# Substitutions in an antibody Fv against a GrpB family protein

The target is a GrpB family protein: MRPIRLVDYDPAWPALFQSRSAAIATLLGHPADIHHIGSTSVPGLCAKPKLDIDAVLSSNEARINATEHLKKDGYVFHGDPYGADRWAFTKDEAPYGTRLYLCLSDNPAHRDRVLFRDYLCAHPEMAENYATLKRRLAEEANGDWDHYTGGKSDFVADILRRAFAALT

The starting Fv, with heavy (H:) and light (L:) chains each numbered sequentially: VH: EVQLVQSGAEVKKPGESLKISCKGSGYKFTGYHIGWVRQMPGKGLEWMGIIDLGYSLIRYSPSFQGQVTISADKSITTAYLQWSSLKASDTAMYYCARVNYELSSGAADLWGQGTLVTVSS VL: DIVMTQTPLSSPVTLGQPASISCRSSQSLKNYDDIDALSWLQQRPGQPPRLLIYEASYRYSGVPDRFSGSGAGTDFTLKISRVEAEDVGVYYCMQGLMLPHTFGGGTKVEIK

Modelled complex:
Amino acid sequence: MRPIRLVDYDPAWPALFQSRSAAIATLLGHPADIHHIGSTSVPGLCAKPKLDIDAVLSSNEARINATEHLKKDGYVFHGDPYGADRWAFTKDEAPYGTRLYLCLSDNPAHRDRVLFRDYLCAHPEMAENYATLKRRLAEEANGDWDHYTGGKSDFVADILRRAFAALT
Amino acid sequence: EVQLVQSGAEVKKPGESLKISCKGSGYKFTGYHIGWVRQMPGKGLEWMGIIDLGYSLIRYSPSFQGQVTISADKSITTAYLQWSSLKASDTAMYYCARVNYELSSGAADLWGQGTLVTVSS
Amino acid sequence: DIVMTQTPLSSPVTLGQPASISCRSSQSLKNYDDIDALSWLQQRPGQPPRLLIYEASYRYSGVPDRFSGSGAGTDFTLKISRVEAEDVGVYYCMQGLMLPHTFGGGTKVEIK
Repeated sequence: MRPIRLVDYDPAWPALFQSRSAAIATLLGHPADIHHIGSTSVPGLCAKPKLDIDAVLSSNEARINATEHLKKDGYVFHGDPYGADRWAFTKDEAPYGTRLYLCLSDNPAHRDRVLFRDYLCAHPEMAENYATLKRRLAEEANGDWDHYTGGKSDFVADILRRAFAALT
Repeated sequence: EVQLVQSGAEVKKPGESLKISCKGSGYKFTGYHIGWVRQMPGKGLEWMGIIDLGYSLIRYSPSFQGQVTISADKSITTAYLQWSSLKASDTAMYYCARVNYELSSGAADLWGQGTLVTVSS
Repeated sequence: DIVMTQTPLSSPVTLGQPASISCRSSQSLKNYDDIDALSWLQQRPGQPPRLLIYEASYRYSGVPDRFSGSGAGTDFTLKISRVEAEDVGVYYCMQGLMLPHTFGGGTKVEIK
């Protein structure tokens, strides 16, 4: 099993996101709602050392056009690797690379990422539990993918269930 | 005990419908994708389509779009491949495979035993 | 679609000797984690495929260490350091980067 590398939270990540978000907003050529997502968007949470960003566009035509603009600015296009209508791009940048996803309004994978982030931001104790879980699973799951995947999936599902309940 | 178990071999006539199954056990079913792969007699492997079991999103390879239906029933951890009207050219071995994106970057790490479908007039 | 080209089509090998299989993709397989989304499968006669190598170079659990993968970007190699009788079968490369996922045409390894 490939080693899973996690770094401690870097308090510079929010400012880095703001700078990259502004550049992406200009580059896309279309209005977009740009979100900091993933573990780097939750204060205090350990993460893979890359910024995760979702950009929500209003139409598939805008997404296809924005794809071409991104490629001209050094973003590498990776398609939709999960079949989840979230189109992936990367750009190598210092000190942390960017992972950018284009998606459309009402995308359920995007919705869940925003809900997960918001819940953990509002519940620092659960963010700490997730950080502890990730480190423990990374150490225990050496060579056992089902243990890692199962443990992580259970926690994510629990957080999403709690987030949905809070909306009602 | 992590496994994918497929339904048994089928002998059918052209024009008949067919639904074959792939049951996952021993792992978190909704934590993965399930793909379907065709192997025609004496030929290589062809990707037919995939289902994201988390969001129930389905993607077909272009040559199979409109030719088959992929579905799943999460409550019994089972994925399905279905034809509404079989052709003799559908005679092949059909595999289901579990796909892992996070830990293996889209490798198919678990395979069913295969379902042989024979369509003859 | 990403085209995967394997060479050779057939690799007859003397028992105990090495075998080497090449796979070339029509575009880079480097994904959003900067990892090559390339895997190698083995299909023994009469059996389903099984995973040997993922992410270009990592052996799957239970795969003997005589199997190794290398390469990056568009060019990848599977090596068997000492071919055993049980290694007879067809080997496929597969890209997991983009849907539809695609396979190489296969390489038949057989004992001569």

All structures and binding effects described here are computed predictions, not measurements.

## H:Tyr55 to Thr

What happens when threonine replaces this CDR-H2 tyrosine?

The variant ranks lower than the start, which remains the working design. H:Tyr55 lies against target Pro108, Ala109 and Asp112 and hydrogen-bonds to that aspartate. Threonine is probably too short to cover this helical patch, though the variant yields no reliable pose to check.

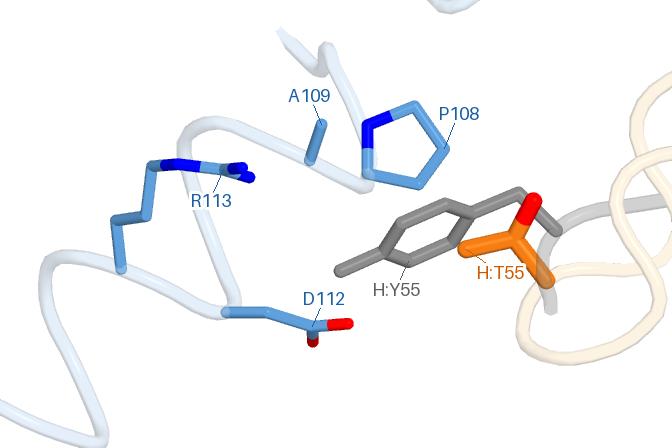
H:Tyr55 to Thr, with the old side chain gray, the new one orange, and target Pro108, Ala109, Asp112 and Arg113 blue. Each close-up shows one of several predicted models, with close polar atoms joined by dashes; only those that persist from model to model count as bonds in the text.

## L:Tyr58 to His

How does histidine fare at this CDR-L2 position?

It is predicted to weaken binding. The tyrosine rests against target Arg2, which a smaller, more polar ring may cover less well. The new complex is too uncertain to show histidine's contacts.

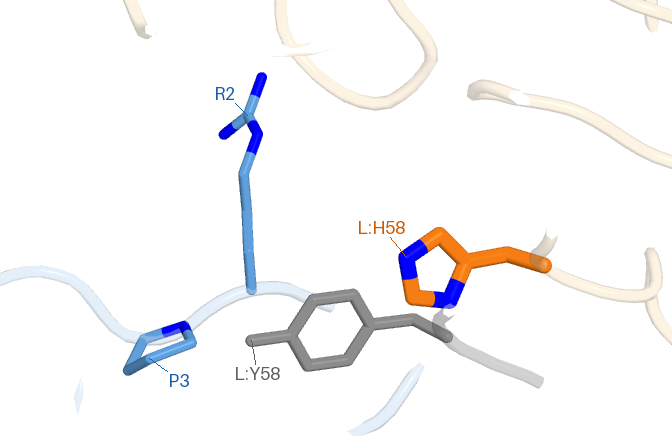
L:Tyr58 to His beside target Arg2 and Pro3.

## H:Ser104 to Tyr

What does tyrosine do in place of this CDR-H3 serine?

It lowers the ranking. H:Ser104 is among the binder residues clustered around target Trp145. A bulky ring might crowd that cluster, but without a dependable pose this remains an inference.

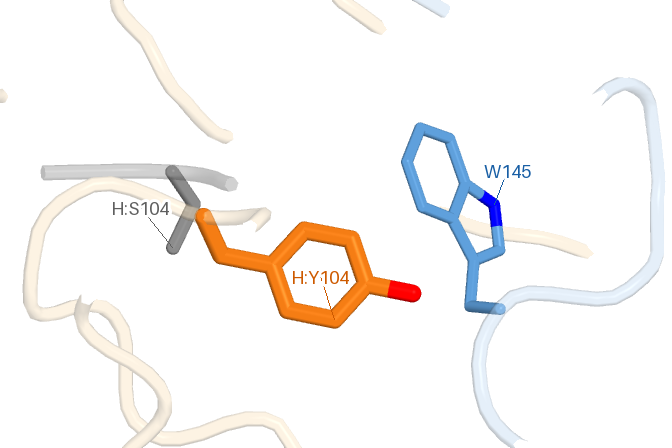
H:Ser104 to Tyr next to target Trp145.

## L:Tyr54 to Met

What follows from changing this framework tyrosine to methionine?

Predicted binding weakens. L:Tyr54 also touches target Trp145, and a flexible methionine may support the indole less well than a flat ring does. The variant cannot be placed on the target with confidence.

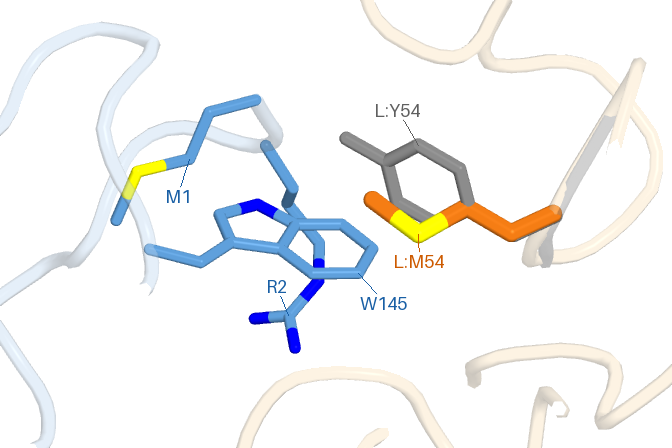
L:Tyr54 to Met, overlaid on the earlier design's pose, with target Met1, Arg2 and Trp145.

## H:Gly31 to Asp

How does the design respond to aspartate at this CDR-H1 position?

The variant ranks higher and becomes the working design. Glycine only grazes target Thr149 and Ser153, whereas aspartate sits against Thr149 and hydrogen-bonds to Ser153. Nearby, H:Lys28 trades packing against Ser153 for a hydrogen bond, and H:Tyr32 loses contact with Thr149. The gain plausibly comes from giving the serine hydroxyl polar partners.

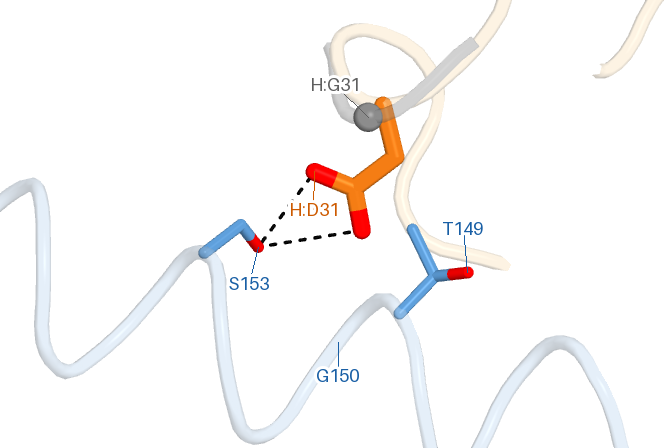
H:Gly31 to Asp with target Thr149, Gly150 and Ser153.

## H:Tyr101 to Pro

What is the effect of proline here in CDR-H3?

The substitution is predicted to weaken binding. Tyrosine packs against target Pro81 and Tyr82, while proline keeps no consistent contact. H:Leu103 also loses target Tyr148, and H:Ser104 and H:Asp109 lose target Trp145, although L:Tyr58 gains target Met1. These wider losses suggest that proline's constrained backbone reshapes the loop.

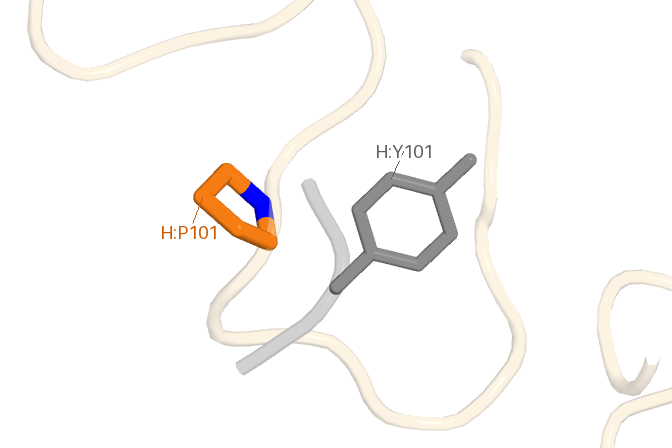
H:Tyr101 to Pro, with the old binder overlaid on the new pose.

## H:Asp52 to Asn

How does asparagine compare with aspartate at this CDR-H2 site?

It ranks higher and is carried forward. Aspartate scarcely meets target Tyr82, Gly83 and Ala84. Asparagine hydrogen-bonds to the backbone of Tyr82 and Gly83 and packs against Gly83. Its amide can donate to backbone carbonyls, which a carboxylate cannot, and this likely explains the gain. Elsewhere, H:His33 gains packing against Tyr82, while L:Lys30 loses a backbone hydrogen bond to target His78.

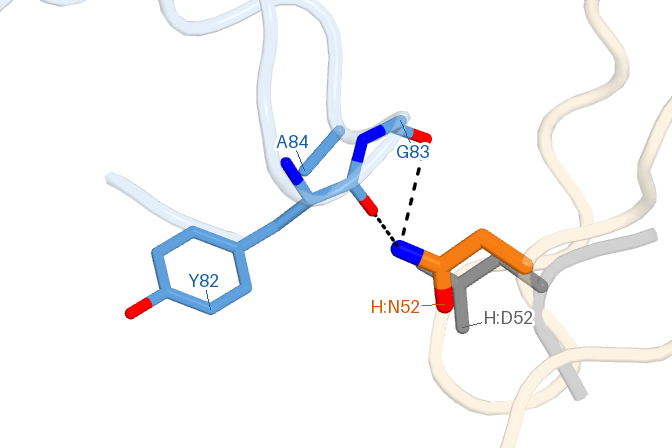
H:Asp52 to Asn beside target Tyr82, Gly83 and Ala84.

## L:Tyr32 to Val

What happens when valine replaces this CDR-L1 tyrosine?

Binding is predicted to strengthen, and valine joins the working design. Tyrosine contacts target His78, Pro81, Tyr82 and Arg99, hydrogen-bonding to Tyr82 and, through its backbone, to target Lys50. Valine lacks those bonds here but keeps His78 and Arg99 and adds target Thr90. H:Asn52 stops packing against target Gly83.

A compact side chain may sit more comfortably on these strand residues, but the contacts alone do not explain the gain.

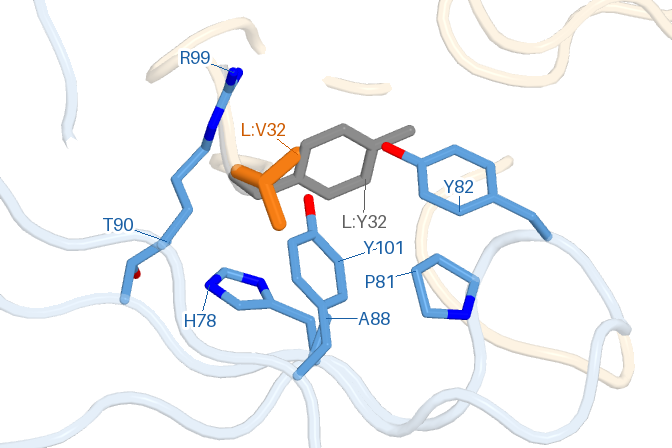
L:Tyr32 to Val among target His78, Pro81, Tyr82, Thr90 and Arg99.

## H:Tyr55 to Trp

How does tryptophan's larger ring fare in CDR-H2?

The variant ranks lower, so tyrosine stays. Tryptophan retains contact with target Pro108 and Ala109 and the hydrogen bond to target Asp112, and it reaches target Ala84. However, it no longer packs against Asp112, and H:Asn52 loses its bond to the backbone of target Gly83. The bulk may disturb its neighbor in this design.

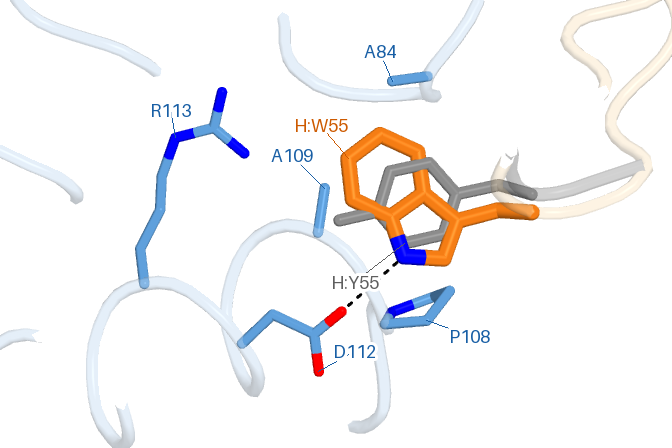
H:Tyr55 to Trp with target Ala84, Pro108, Ala109 and Asp112.

## H:Leu57 to Lys

What does lysine bring to this CDR-H2 position?

The ranking is about the same, and leucine is retained. Leucine touches target Ala84, while lysine also reaches target Pro108 and forms a salt bridge with target Asp85. H:Asn52 again loses its bond to target Gly83. That loss, or the cost of stripping water from the charges, may offset the bridge.

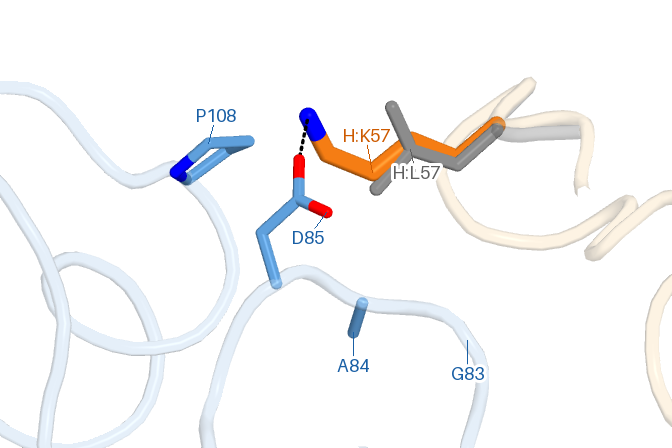
H:Leu57 to Lys near target Gly83, Ala84, Asp85 and Pro108.

## H:Asp109 to Thr

What changes when this CDR-H3 aspartate becomes threonine?

Predicted binding hardly moves, so aspartate stays. Both side chains lie against target Trp145, suggesting that this contact needs no charge. H:Tyr32 regains target Thr149, while H:Glu102 loses a backbone hydrogen bond to target Arg2.

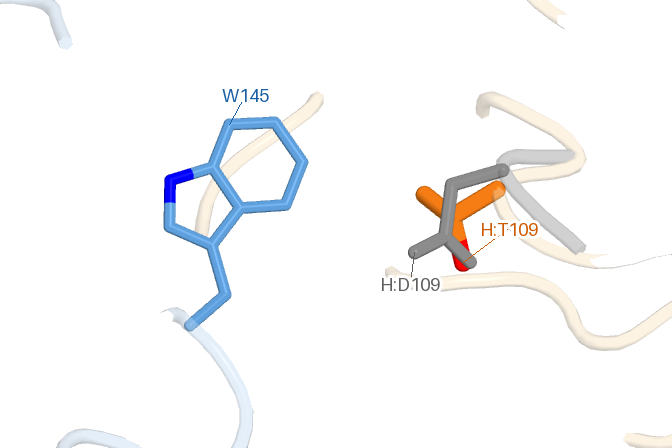
H:Asp109 to Thr beside target Trp145.

## L:Tyr58 to Arg

How does arginine compare with this CDR-L2 tyrosine?

It ranks lower and is set aside. Arginine keeps the contact with target Arg2 and adds packing against target Met1 and a hydrogen bond to its backbone. H:Leu103 gains target Thr149, and L:Tyr54 hydrogen-bonds to target Trp145. Meanwhile, L:Asp34 loses both a salt bridge with target Lys50 and a like-charge approach to target Asp92.

These mixed changes give no clear cause. Repulsion from Arg2 may contribute, and the histidine result also points to a preference for tyrosine's large, neutral ring.

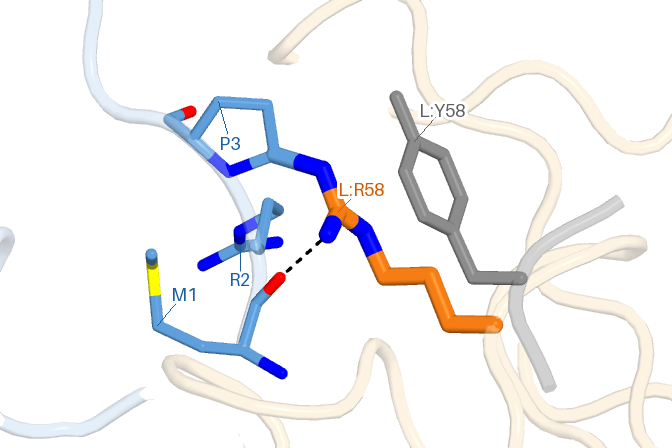
L:Tyr58 to Arg with target Met1, Arg2 and Pro3.

## L:Leu97 to Ala

What comes of shortening this CDR-L3 leucine to alanine?

The substitution is predicted to strengthen binding and enters the working design. Both residues only brush target His78 and Pro81. Nearby L:Leu99, however, now packs against Pro81, while H:Asn52 loses its bond to target Gly83. The benefit seems indirect, perhaps because less bulk lets the loop settle against the target.

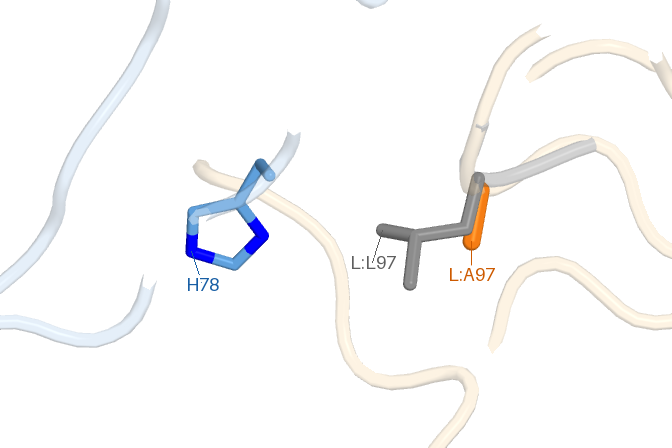
L:Leu97 to Ala near target His78.

## H:Leu57 to Lys, with L:Ala97 present

How does lysine fare in the updated working design?

It again ranks about level and is not kept. As before, it extends leucine's contact with target Ala84 to Asp85 and Pro108, forming a salt bridge with Asp85. Nothing is lost elsewhere this time, so the bridge itself appears to offer little net benefit.

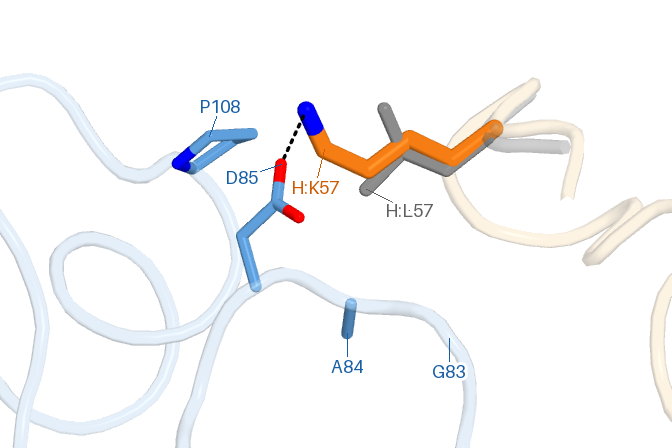
H:Leu57 to Lys with target Gly83, Ala84, Asp85 and Pro108.

## L:Val32 to Leu

What does the longer leucine do at this CDR-L1 site?

Predicted binding is essentially unchanged, and valine remains. In the working design, valine touches target His78 and Thr90 and makes a backbone hydrogen bond to target Lys50. Leucine lacks that bond but adds target Pro81, Tyr82, Ala88, Arg99 and Tyr101, and H:Asn52 recovers its bond to target Gly83. As with tyrosine here, a broader footprint does not bring a higher rank.

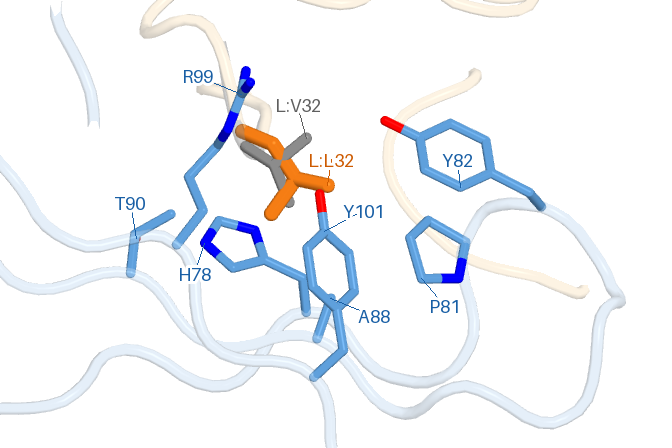
L:Val32 to Leu among target His78, Pro81, Tyr82, Ala88, Thr90, Arg99 and Tyr101.

## H:Tyr55 to Phe

What happens when this tyrosine loses its hydroxyl?

The variant ranks about the same, leaving the working design unchanged. Phenylalanine preserves the packing against target Pro108 and Ala109 but cannot hydrogen-bond to target Asp112. H:Leu103 also loses contact with target Met1. Set beside the threonine result, this suggests that the ring matters more than the hydroxyl.

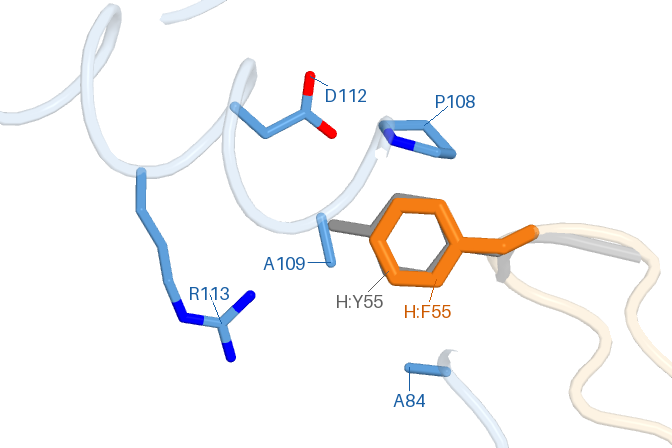
H:Tyr55 to Phe beside target Pro108, Ala109 and Asp112.

## H:Tyr55 to Trp, with L:Ala97 present

How does tryptophan compare with tyrosine in this background?

The two now rank about equally, and tyrosine is kept. Both touch target Pro108 and Ala109 and hydrogen-bond to target Asp112. Tryptophan adds target Ala84, and H:Asp31 gains a bond to the backbone of target Gly150. The working design already lacks the Asp112 packing and Gly83 bond that were lost with tryptophan earlier, which may explain why the penalty disappears.

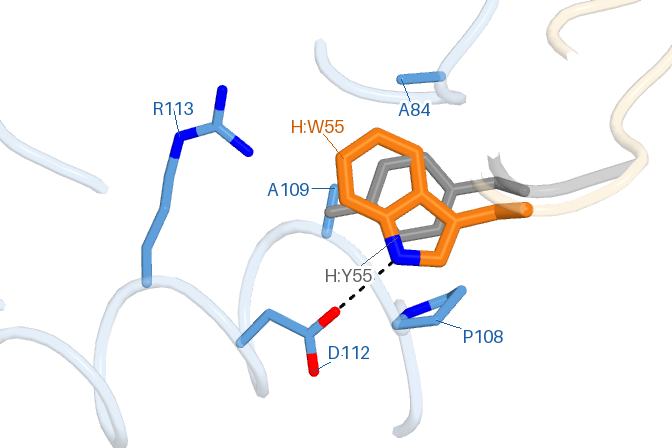
H:Tyr55 to Trp near target Ala84, Pro108, Ala109 and Asp112.

## H:Gly31 to Asp, H:Asp52 to Asn, L:Tyr32 to Val and L:Leu97 to Ala together

The best design carries these substitutions, ranks far higher than the start and has a confidently predicted interface.

Its sequence: VH: EVQLVQSGAEVKKPGESLKISCKGSGYKFTDYHIGWVRQMPGKGLEWMGIINLGYSLIRYSPSFQGQVTISADKSITTAYLQWSSLKASDTAMYYCARVNYELSSGAADLWGQGTLVTVSS VL: DIVMTQTPLSSPVTLGQPASISCRSSQSLKNVDDIDALSWLQQRPGQPPRLLIYEASYRYSGVPDRFSGSGAGTDFTLKISRVEAEDVGVYYCMQGAMLPHTFGGGTKVEIK

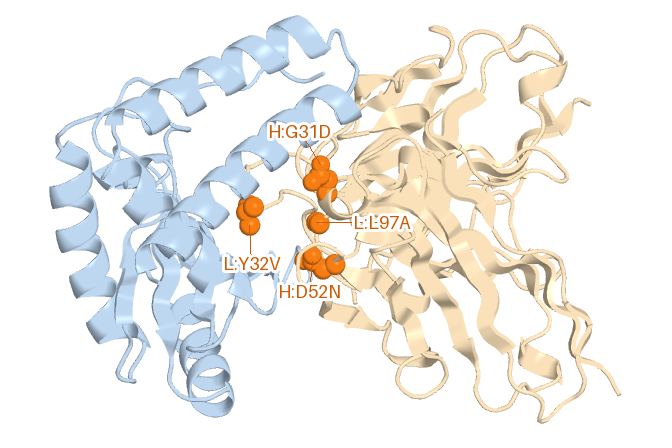
The final complex, with the target pale blue, the binder pale orange and the side chains that differ from the start as orange spheres.

## What the predictions favor

In the models, target Trp145 is a hub, surrounded by H:Asn100, H:Leu103, H:Ser104, H:Asp109, L:Tyr54 and L:Tyr60. The predictions favor keeping H:Ser104 small and L:Tyr54 aromatic. They also favor rings at H:Tyr101 against target Tyr82, at L:Tyr58 against target Arg2, and at H:Tyr55 against target Pro108 and Ala109, where phenylalanine serves about as well.

Polar sites suit matched partners: an acceptor at H:Asp31 for target Ser153, and a neutral donor at H:Asn52 for the backbone of target Tyr82. Near target His78, compact nonpolar residues at L:Val32 and L:Ala97 are enough. Salt bridges link H:Lys28, H:Arg59, H:Arg98, H:Glu102, L:Asp33 and L:Glu55 to the target, though no variant tests those positions.

The predictions argue against proline at H:Tyr101, bulk at H:Ser104, histidine or arginine at L:Tyr58, and removing the ring from H:Tyr55 or L:Tyr54. Extra contacts alone, even a new salt bridge, need not strengthen predicted binding.